# A nanobody against acylphosphatase, one trial at a time

Our starting design was a nanobody that lay with its CDR2 along a strand of the target, an acylphosphatase from Lentisphaerota. All the structures and binding effects we will meet were inferred by computation, and none was observed in an experiment.

The target: MKIQYEAYLVKITGRVTGVGFRYCTRDFVGQFSEVRGYVRNVASGEVEVLLQGKKEHLDVILAWLAHGPSYARVDEIKINIIPLSDELGYFKIK

The starting nanobody: QVQLQESGGGLVQPGGSLRLSCAASGTGVNLDRVGWYRQAPGKERELVASIAGGIIFMYAESVEGRFTISRDNVKNTLYLQMNSLKPEDTAMYYCRDNDTGSWGQGTQVTVSS

A model of the two together, with the target as the first chain:
């Protein structure tokens, strides 16, 4: 089985601020102990998520992010593939 | 079976822009899992930009902030808006249906002063 590690800078737009999005994201991503990065609000209606880990885990996280918590409305997800970094800590809210 | 036809390539100066089109036809056309790829001489094909799940848009690091993938489901056409072009963007550009693995024939983009 070939294991791929990737890093994504993820921008999420919609009704995603003020709805518990960051807390729920940390909780969901926390199920994958090896995933590094963060979630933060960038602007009203815009959340940034940095994800680094096994591609199979990131795929599950992205599928969840497309729906988000029940009070959120996710309109668009933009992903930029970025280089892997040795300096990322455990997933956290910033 | 989906058939794909790219167009819009050409010769452009550094800093210029091009808009590539990929017309999709055939049974079961679905632009929710599609992408643009490119191949420079002597290199492997690489992802440039893709759409997954209808709302997830992925971009290669090398094109961040310069290229935008989009689609028109009425015209069954996939687009790639390419701004701030650099010589390293020179390549044959292909669209791909990621469900079937079908490729278009490609359109050449050449960025040269």
């Amino acid at each position: 089985m070939k294991i791929q590690y990737e890093a994504y800078l993820v921008k999420i737009t919609g009704r995603v601020t003020g709805v518990g999005f960051r807390y729920c994201t940390r909780d969901f991503v926390g199920q994958f102990s090896e995933v590094r990065g963060y979630v933060r609000n960038v602007a009203s209606g815009e959340v940034e998520v940095l994800l680094q880990g096994k591609k199979e885990h990131l795929d599950v996280i992205l599928a969840w992010l497309a729906h988000g918590p029940s009070y959120a409305r996710v309109d668009e997800i933009k992903i930029n593939i970025i280089p892997l970094s040795d300096e990322l800590g455990y997933f956290k809210i910033k | 079976q989906v058939q794909l036809q790219e167009s819009g390539g050409g010769l452009v100066q550094p800093g210029g822009s091009l808009r590539l089109s990929c017309a999709a036809s055939g049974t079961g056309v679905n632009l929710d899992r599609v992408g643009w790829y490119r191949q420079a001489p002597g290199k492997e094909r690489e992802l440039v930009a893709s759409i997954a799940g209808g709302i997830i848009f992925m971009y290669a690091e090398s094109v961040e902030g310069r290229f935008t993938i989009s689609r028109d489901n009425v015209k069954n056409t996939l687009y790639l808006q390419m701004n701030s072009l650099k010589p390293e963007d020179t390549a044959m550009y292909y669209c791909r249906d990621n469900d079937t693995g079908s490729w278009g024939q490609g359109t050449q983009v050449t960025v040269s002063s």

Residues are numbered sequentially along each chain, without an antibody numbering scheme. Binder I55, F57 and Y59, with framework E61, made backbone hydrogen bonds to target I77, I79 and I81, much as neighbouring strands do in a sheet.

Side chains filled in around this pairing. Binder I56 rested against target I77 and I79, and binder M58 against target Y8, I79 and I81. The binder's I55, F57, Y59, E61 and E64 touched the target's A66, E76, K78, P83 and N80, respectively. This design was our first lead.

## 1. M58K and Y59L

We began with M58K and Y59L in the binder, and predicted affinity decreased sharply. M58 had occupied a hydrophobic patch formed by target Y8, I79 and I81, while Y59 had leaned on target K78. The variant could not be placed reliably. Burying a charged lysine in that patch would probably be costly, but an aromatic ring disappeared too, so neither change can take the blame alone.

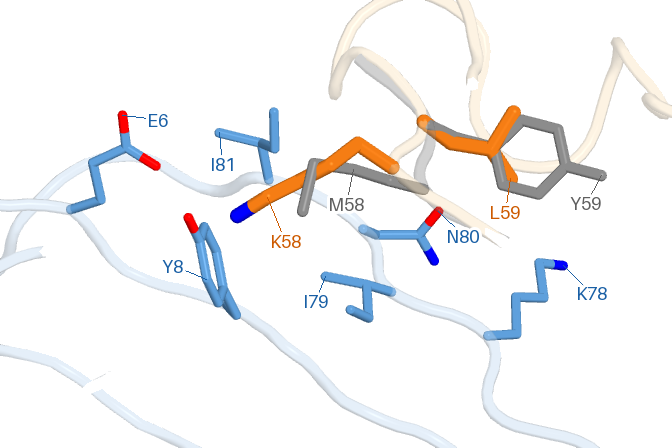
M58K and Y59L laid onto the earlier pose near target Y8, K78, I79 and I81, with old side chains gray, new ones orange and target residues blue. Each close-up shows one of several predicted models, with close polar atoms joined by dashes; some don't hold up in repeat predictions, and the text doesn't count them.

## 2. N98D

N98D, in CDR3, left predicted affinity essentially unchanged. Neither the amide nor the acid made lasting contact with the target, which may be why the added charge mattered little. We kept the starting design.

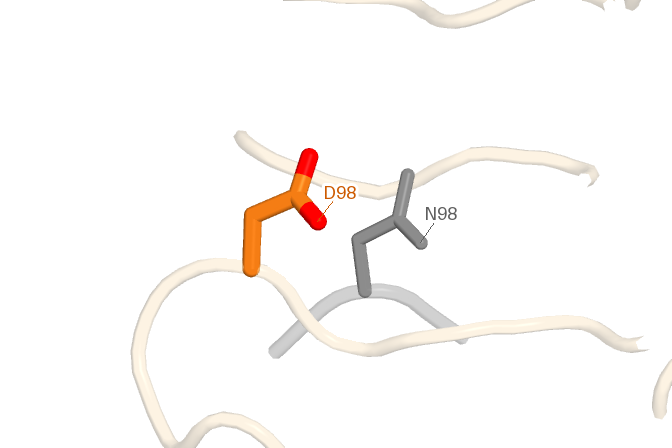
N98D, with no target residue near enough to draw.

## 3. I55T

With I55T came a large decrease in predicted affinity. Isoleucine had touched target A66 and paired its backbone with target I77; with threonine, no dependable binding arrangement emerged. Both side chains are beta-branched, so the trouble may have been threonine's smaller size and polar hydroxyl.

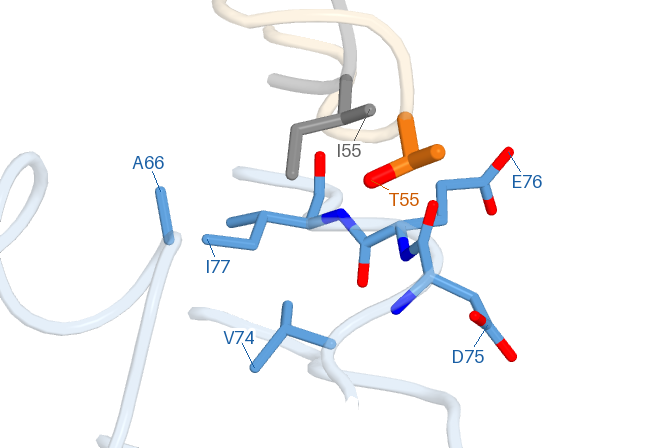
I55T superimposed on the earlier pose, beside target A66, V74, D75 and I77.

## 4. I56V and M58I

Next, I56V and M58I together decreased predicted affinity steeply. The original pair had covered target Y8, I77, I79 and I81, whereas the variant's placement was uncertain. Both replacements were hydrophobic, which suggests that reach and shape also mattered: valine is a carbon smaller, and isoleucine branches where methionine extends and bends.

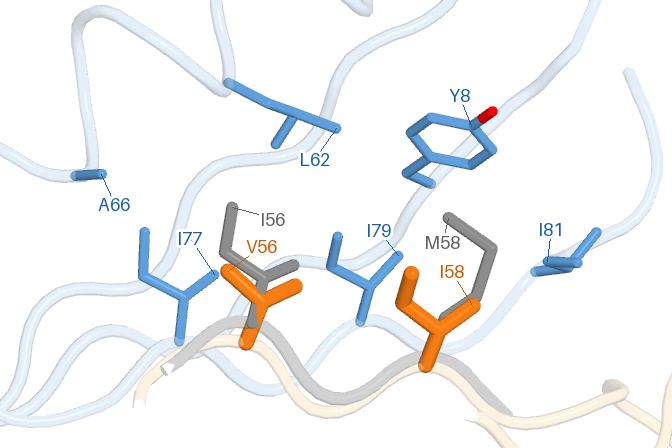
I56V and M58I overlaid on the earlier pose, among target Y8, I77, I79 and I81.

## 5. G54R and Y59F

When G54R was combined with Y59F, predicted affinity increased. Position 54 had no stable target contact before or after. F59, lacking the hydroxyl, kept the backbone bonds to target I79 and I81 but lost the contact with target K78. Meanwhile, binder I55 gained contacts with target V74 and D75. Perhaps the strand had settled more snugly, though we cannot say which change was responsible. Both went into the current lead.

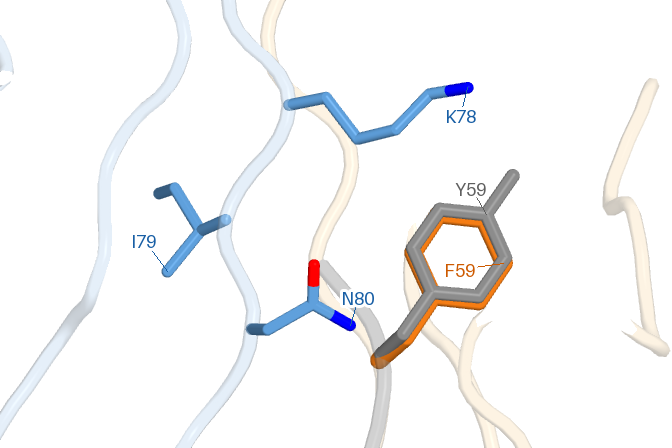
Y59F beside target K78, I79 and N80.

## 6. F57L

F57L on its own caused a large decrease in predicted affinity. F57 had lain against target E76 while its backbone bonded to target I77 and I79. The leucine variant found no convincing position. The broad, flat ring may have supported the middle of the pairing in a way leucine could not.

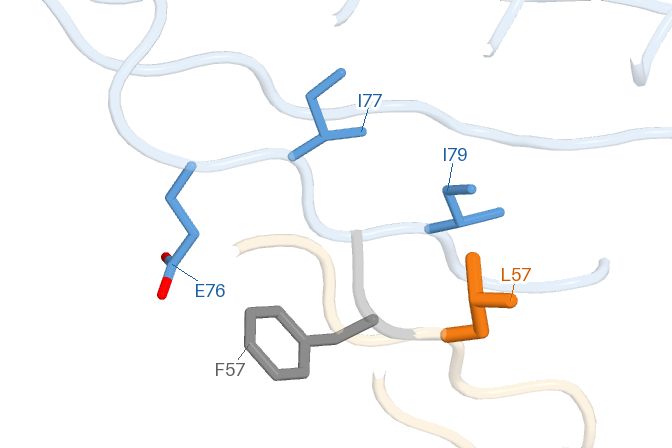
F57L laid onto the earlier pose, near target E76, I77 and I79.

## 7. I56M

After I56M, predicted affinity stayed about level. Methionine retained the contacts with target I77 and I79 and also reached L62 in a target helix, but binder I55 lost its contact with target A66. Gain and loss may have cancelled, and the change was not kept.

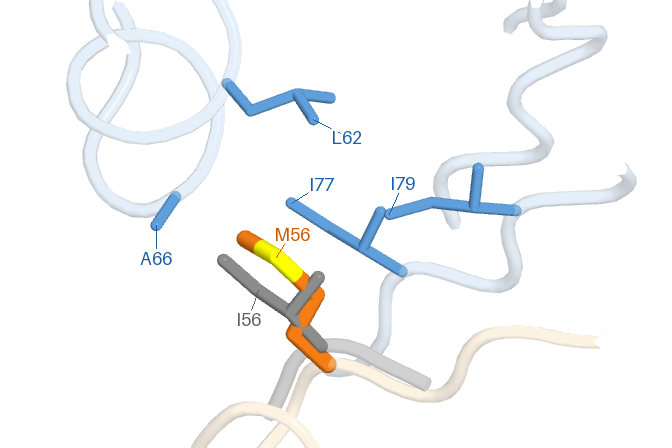
I56M among target L62, A66, I77 and I79.

## 8. I56M and F57S

Pairing I56M with F57S decreased predicted affinity greatly. The old side chains had touched target E76, I77 and I79; now the interface could not be modelled with confidence. Since I56M alone had been tolerated, the likely cause was trading a large ring for a small, polar serine.

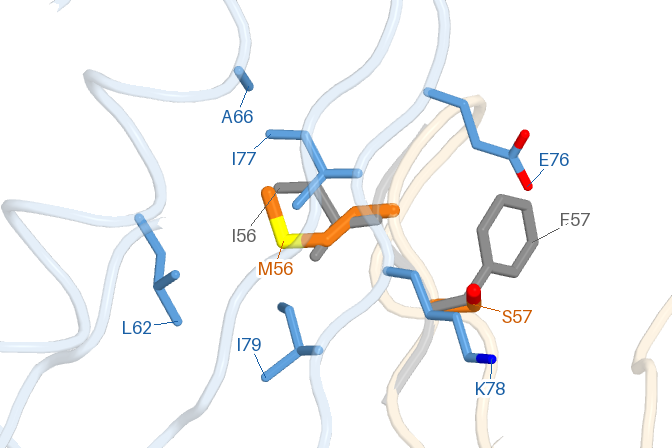
I56M and F57S with target L62, E76, I77 and I79.

## 9. I56M and N98D

Pairing I56M with N98D increased predicted affinity. Again M56 added target L62 to its contacts with target I77 and I79, and again binder I55 let go of target A66. Position 98 still had no lasting partner on the target. Each change had been neutral alone, N98D in the starting design, and the contacts do not explain their joint benefit. Both joined G54R and Y59F in the current lead.

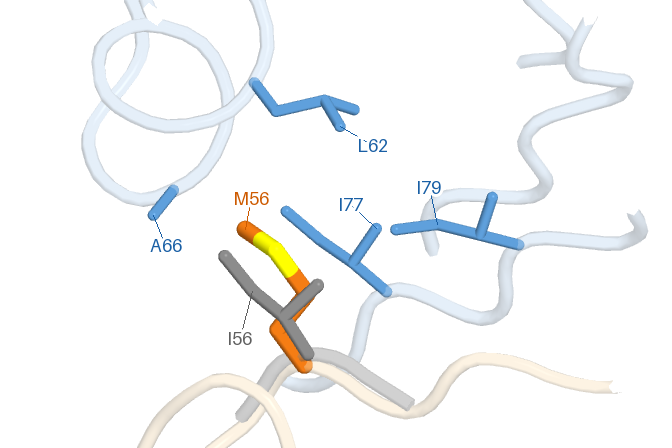
I56M facing target L62, A66, I77 and I79.

## 10. M56K and F59L

M56K with F59L brought a steep decrease in predicted affinity. M56 had nestled among target L62, I77 and I79, and F59 had paired with the target strand, but the variant had no trustworthy placement. Lysine has methionine's reach, yet its charged tip probably suited those hydrophobic neighbours poorly. Losing the ring at 59 may also have contributed.

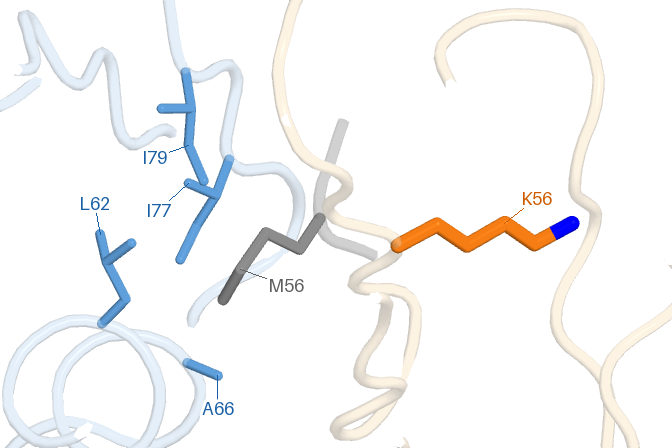
M56K near target L62, A66, I77 and I79.

## 11. I55P and F57I

Then came I55P and F57I, and predicted affinity decreased drastically. I55 had touched target V74 and D75, and F57 target E76; where their replacements sat was unclear. Proline lacks a backbone NH and tends to distort strands, so it could have disrupted the pairing with target I77. Isoleucine at 57 removed the ring as well, leaving two plausible causes.

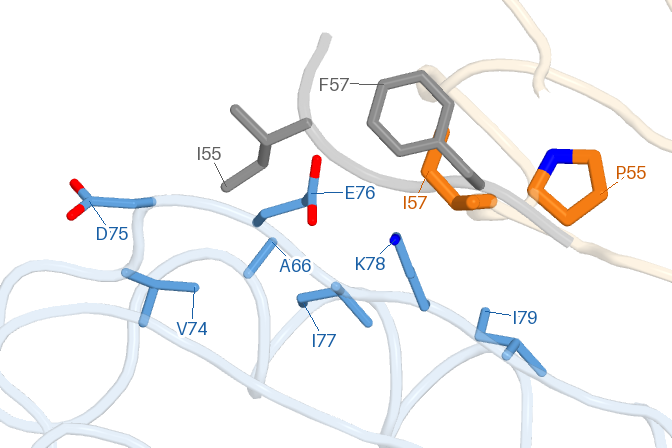
I55P and F57I superimposed on the earlier pose, along target V74, D75, E76 and I77.

## 12. I55V and F57Y

With I55V and F57Y, predicted affinity decreased by a wide margin. Here the modelled backbone pairing survived. V55 touched target D75 and E76 instead of V74 and D75, Y57 kept phenylalanine's contacts, and binder E61 gained target I82. A lost hydrophobic contact or the added hydroxyl might have hurt, but these small shifts do not readily explain so large a drop.

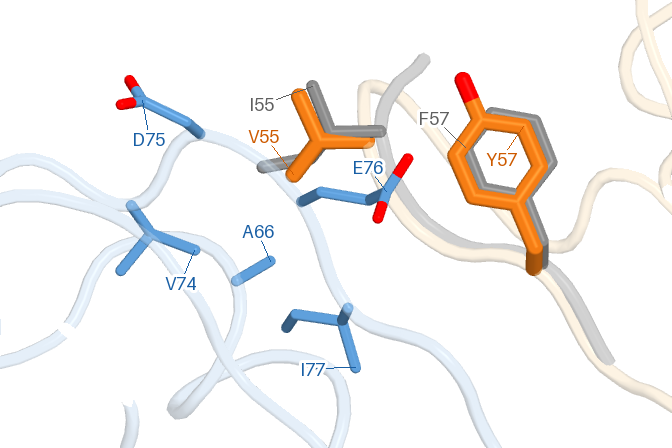
I55V and F57Y beside target V74, D75, E76 and I77.

## 13. F59D

The single change F59D decreased predicted affinity sharply. F59 had made backbone bonds to target I79 and I81, while the aspartate variant could not be positioned with any certainty. Aspartate is short, charged and a poor strand former, so it may have unsettled the pairing.

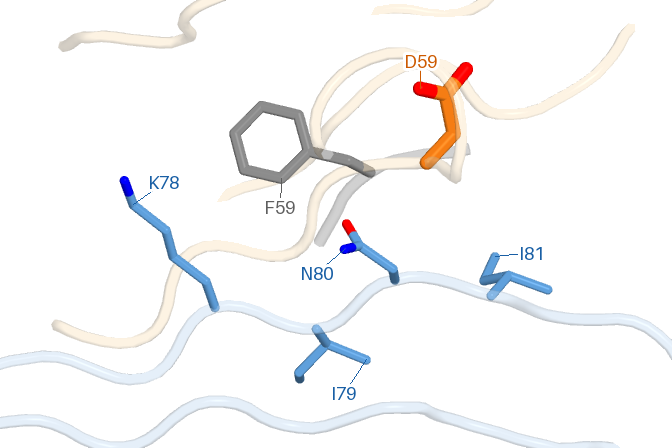
F59D overlaid on the earlier pose, near target K78, I79, N80 and I81.

## 14. M56T and F57K

For M56T with F57K, the result was a large decrease in predicted affinity. The old side chains had spanned target L62, E76, I77 and I79, and no reliable interface replaced theirs. You might expect lysine to attract target E76, but any such benefit was apparently outweighed by losing the ring, shortening the side chain at 56, or both.

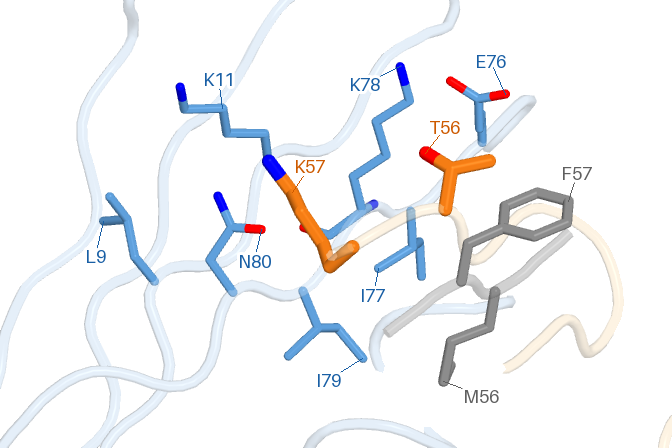
M56T and F57K with target E76, I77, K78 and I79.

## 15. F59L

Tried alone, F59L decreased predicted affinity greatly. Leucine preserved the backbone bonds to target I79 and I81 and even added a contact with target K78, so the contacts offer no explanation. The position seemed to prefer an aromatic ring, and leucine there may have contributed to the decreases in trials 1 and 10.

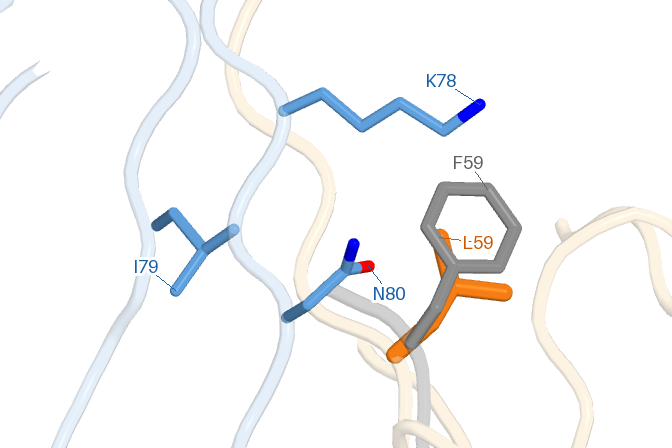
F59L beside target K78, I79 and N80.

## 16. D32N

D32N, in CDR1, produced an increase in predicted affinity. Neither residue held on to the target directly, yet binder I55 regained target A66 and binder F59 picked up target K78. Removing a negative charge may have acted indirectly, perhaps by altering how CDR2 sat. The change was carried forward.

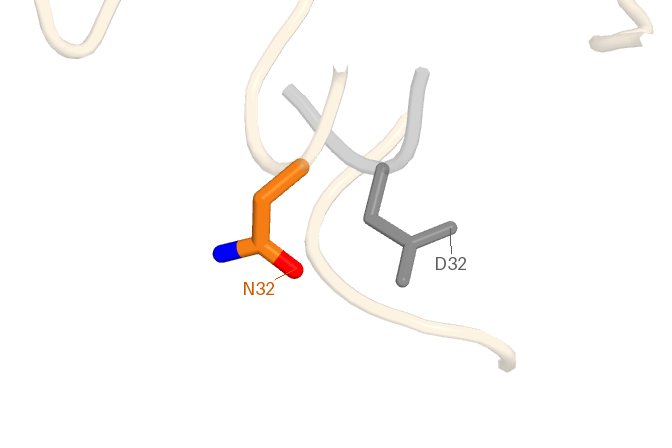
D32N, with no target residue close enough to show.

## What this target wants from a binder

The best design came from trial 16 and carried D32N, G54R, I56M, Y59F and N98D. Its predicted affinity was far above that of the start, and its confidently modelled interface included a salt bridge between binder E64 and target K78.

The final nanobody: QVQLQESGGGLVQPGGSLRLSCAASGTGVNLNRVGWYRQAPGKERELVASIAGRIMFMFAESVEGRFTISRDNVKNTLYLQMNSLKPEDTAMYYCRDDDTGSWGQGTQVTVSS

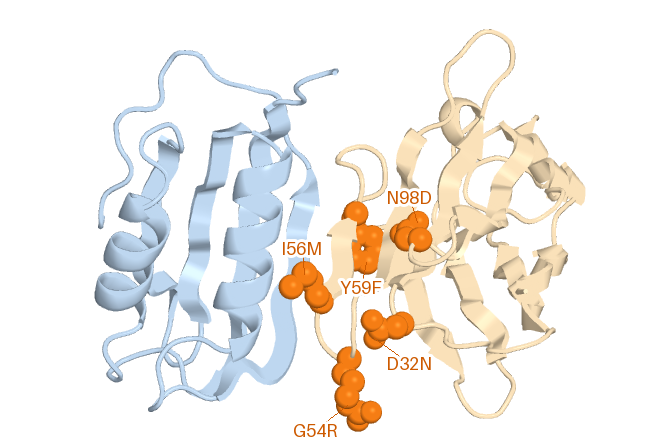
The whole final complex, with the target pale blue, the binder pale orange and side chains that differ from the start as orange spheres.

So what should we take away? The predictions favored a binder that paired its backbone with target I77, I79 and I81 through positions 55, 57, 59 and 61. On the binder, they favored isoleucine at 55, against target A66, V74 and D75, and phenylalanine at 57, against target E76. Position 59 did best with an aromatic ring. Position 56 accepted isoleucine or methionine, the latter reaching target L62. Methionine at 58 covered target Y8, I79 and I81, although its replacements were never tested alone.

The predictions argued against threonine at 55 and against removing either ring. Variants with lysine or shorter side chains at 56 or 58, proline or valine at 55, or tyrosine at 57 also fared badly, though always alongside a second change. Finally, every predicted gain included a change at a position with no lasting target contact, so such positions deserve exploring while the strand keeps its hydrophobic and aromatic character.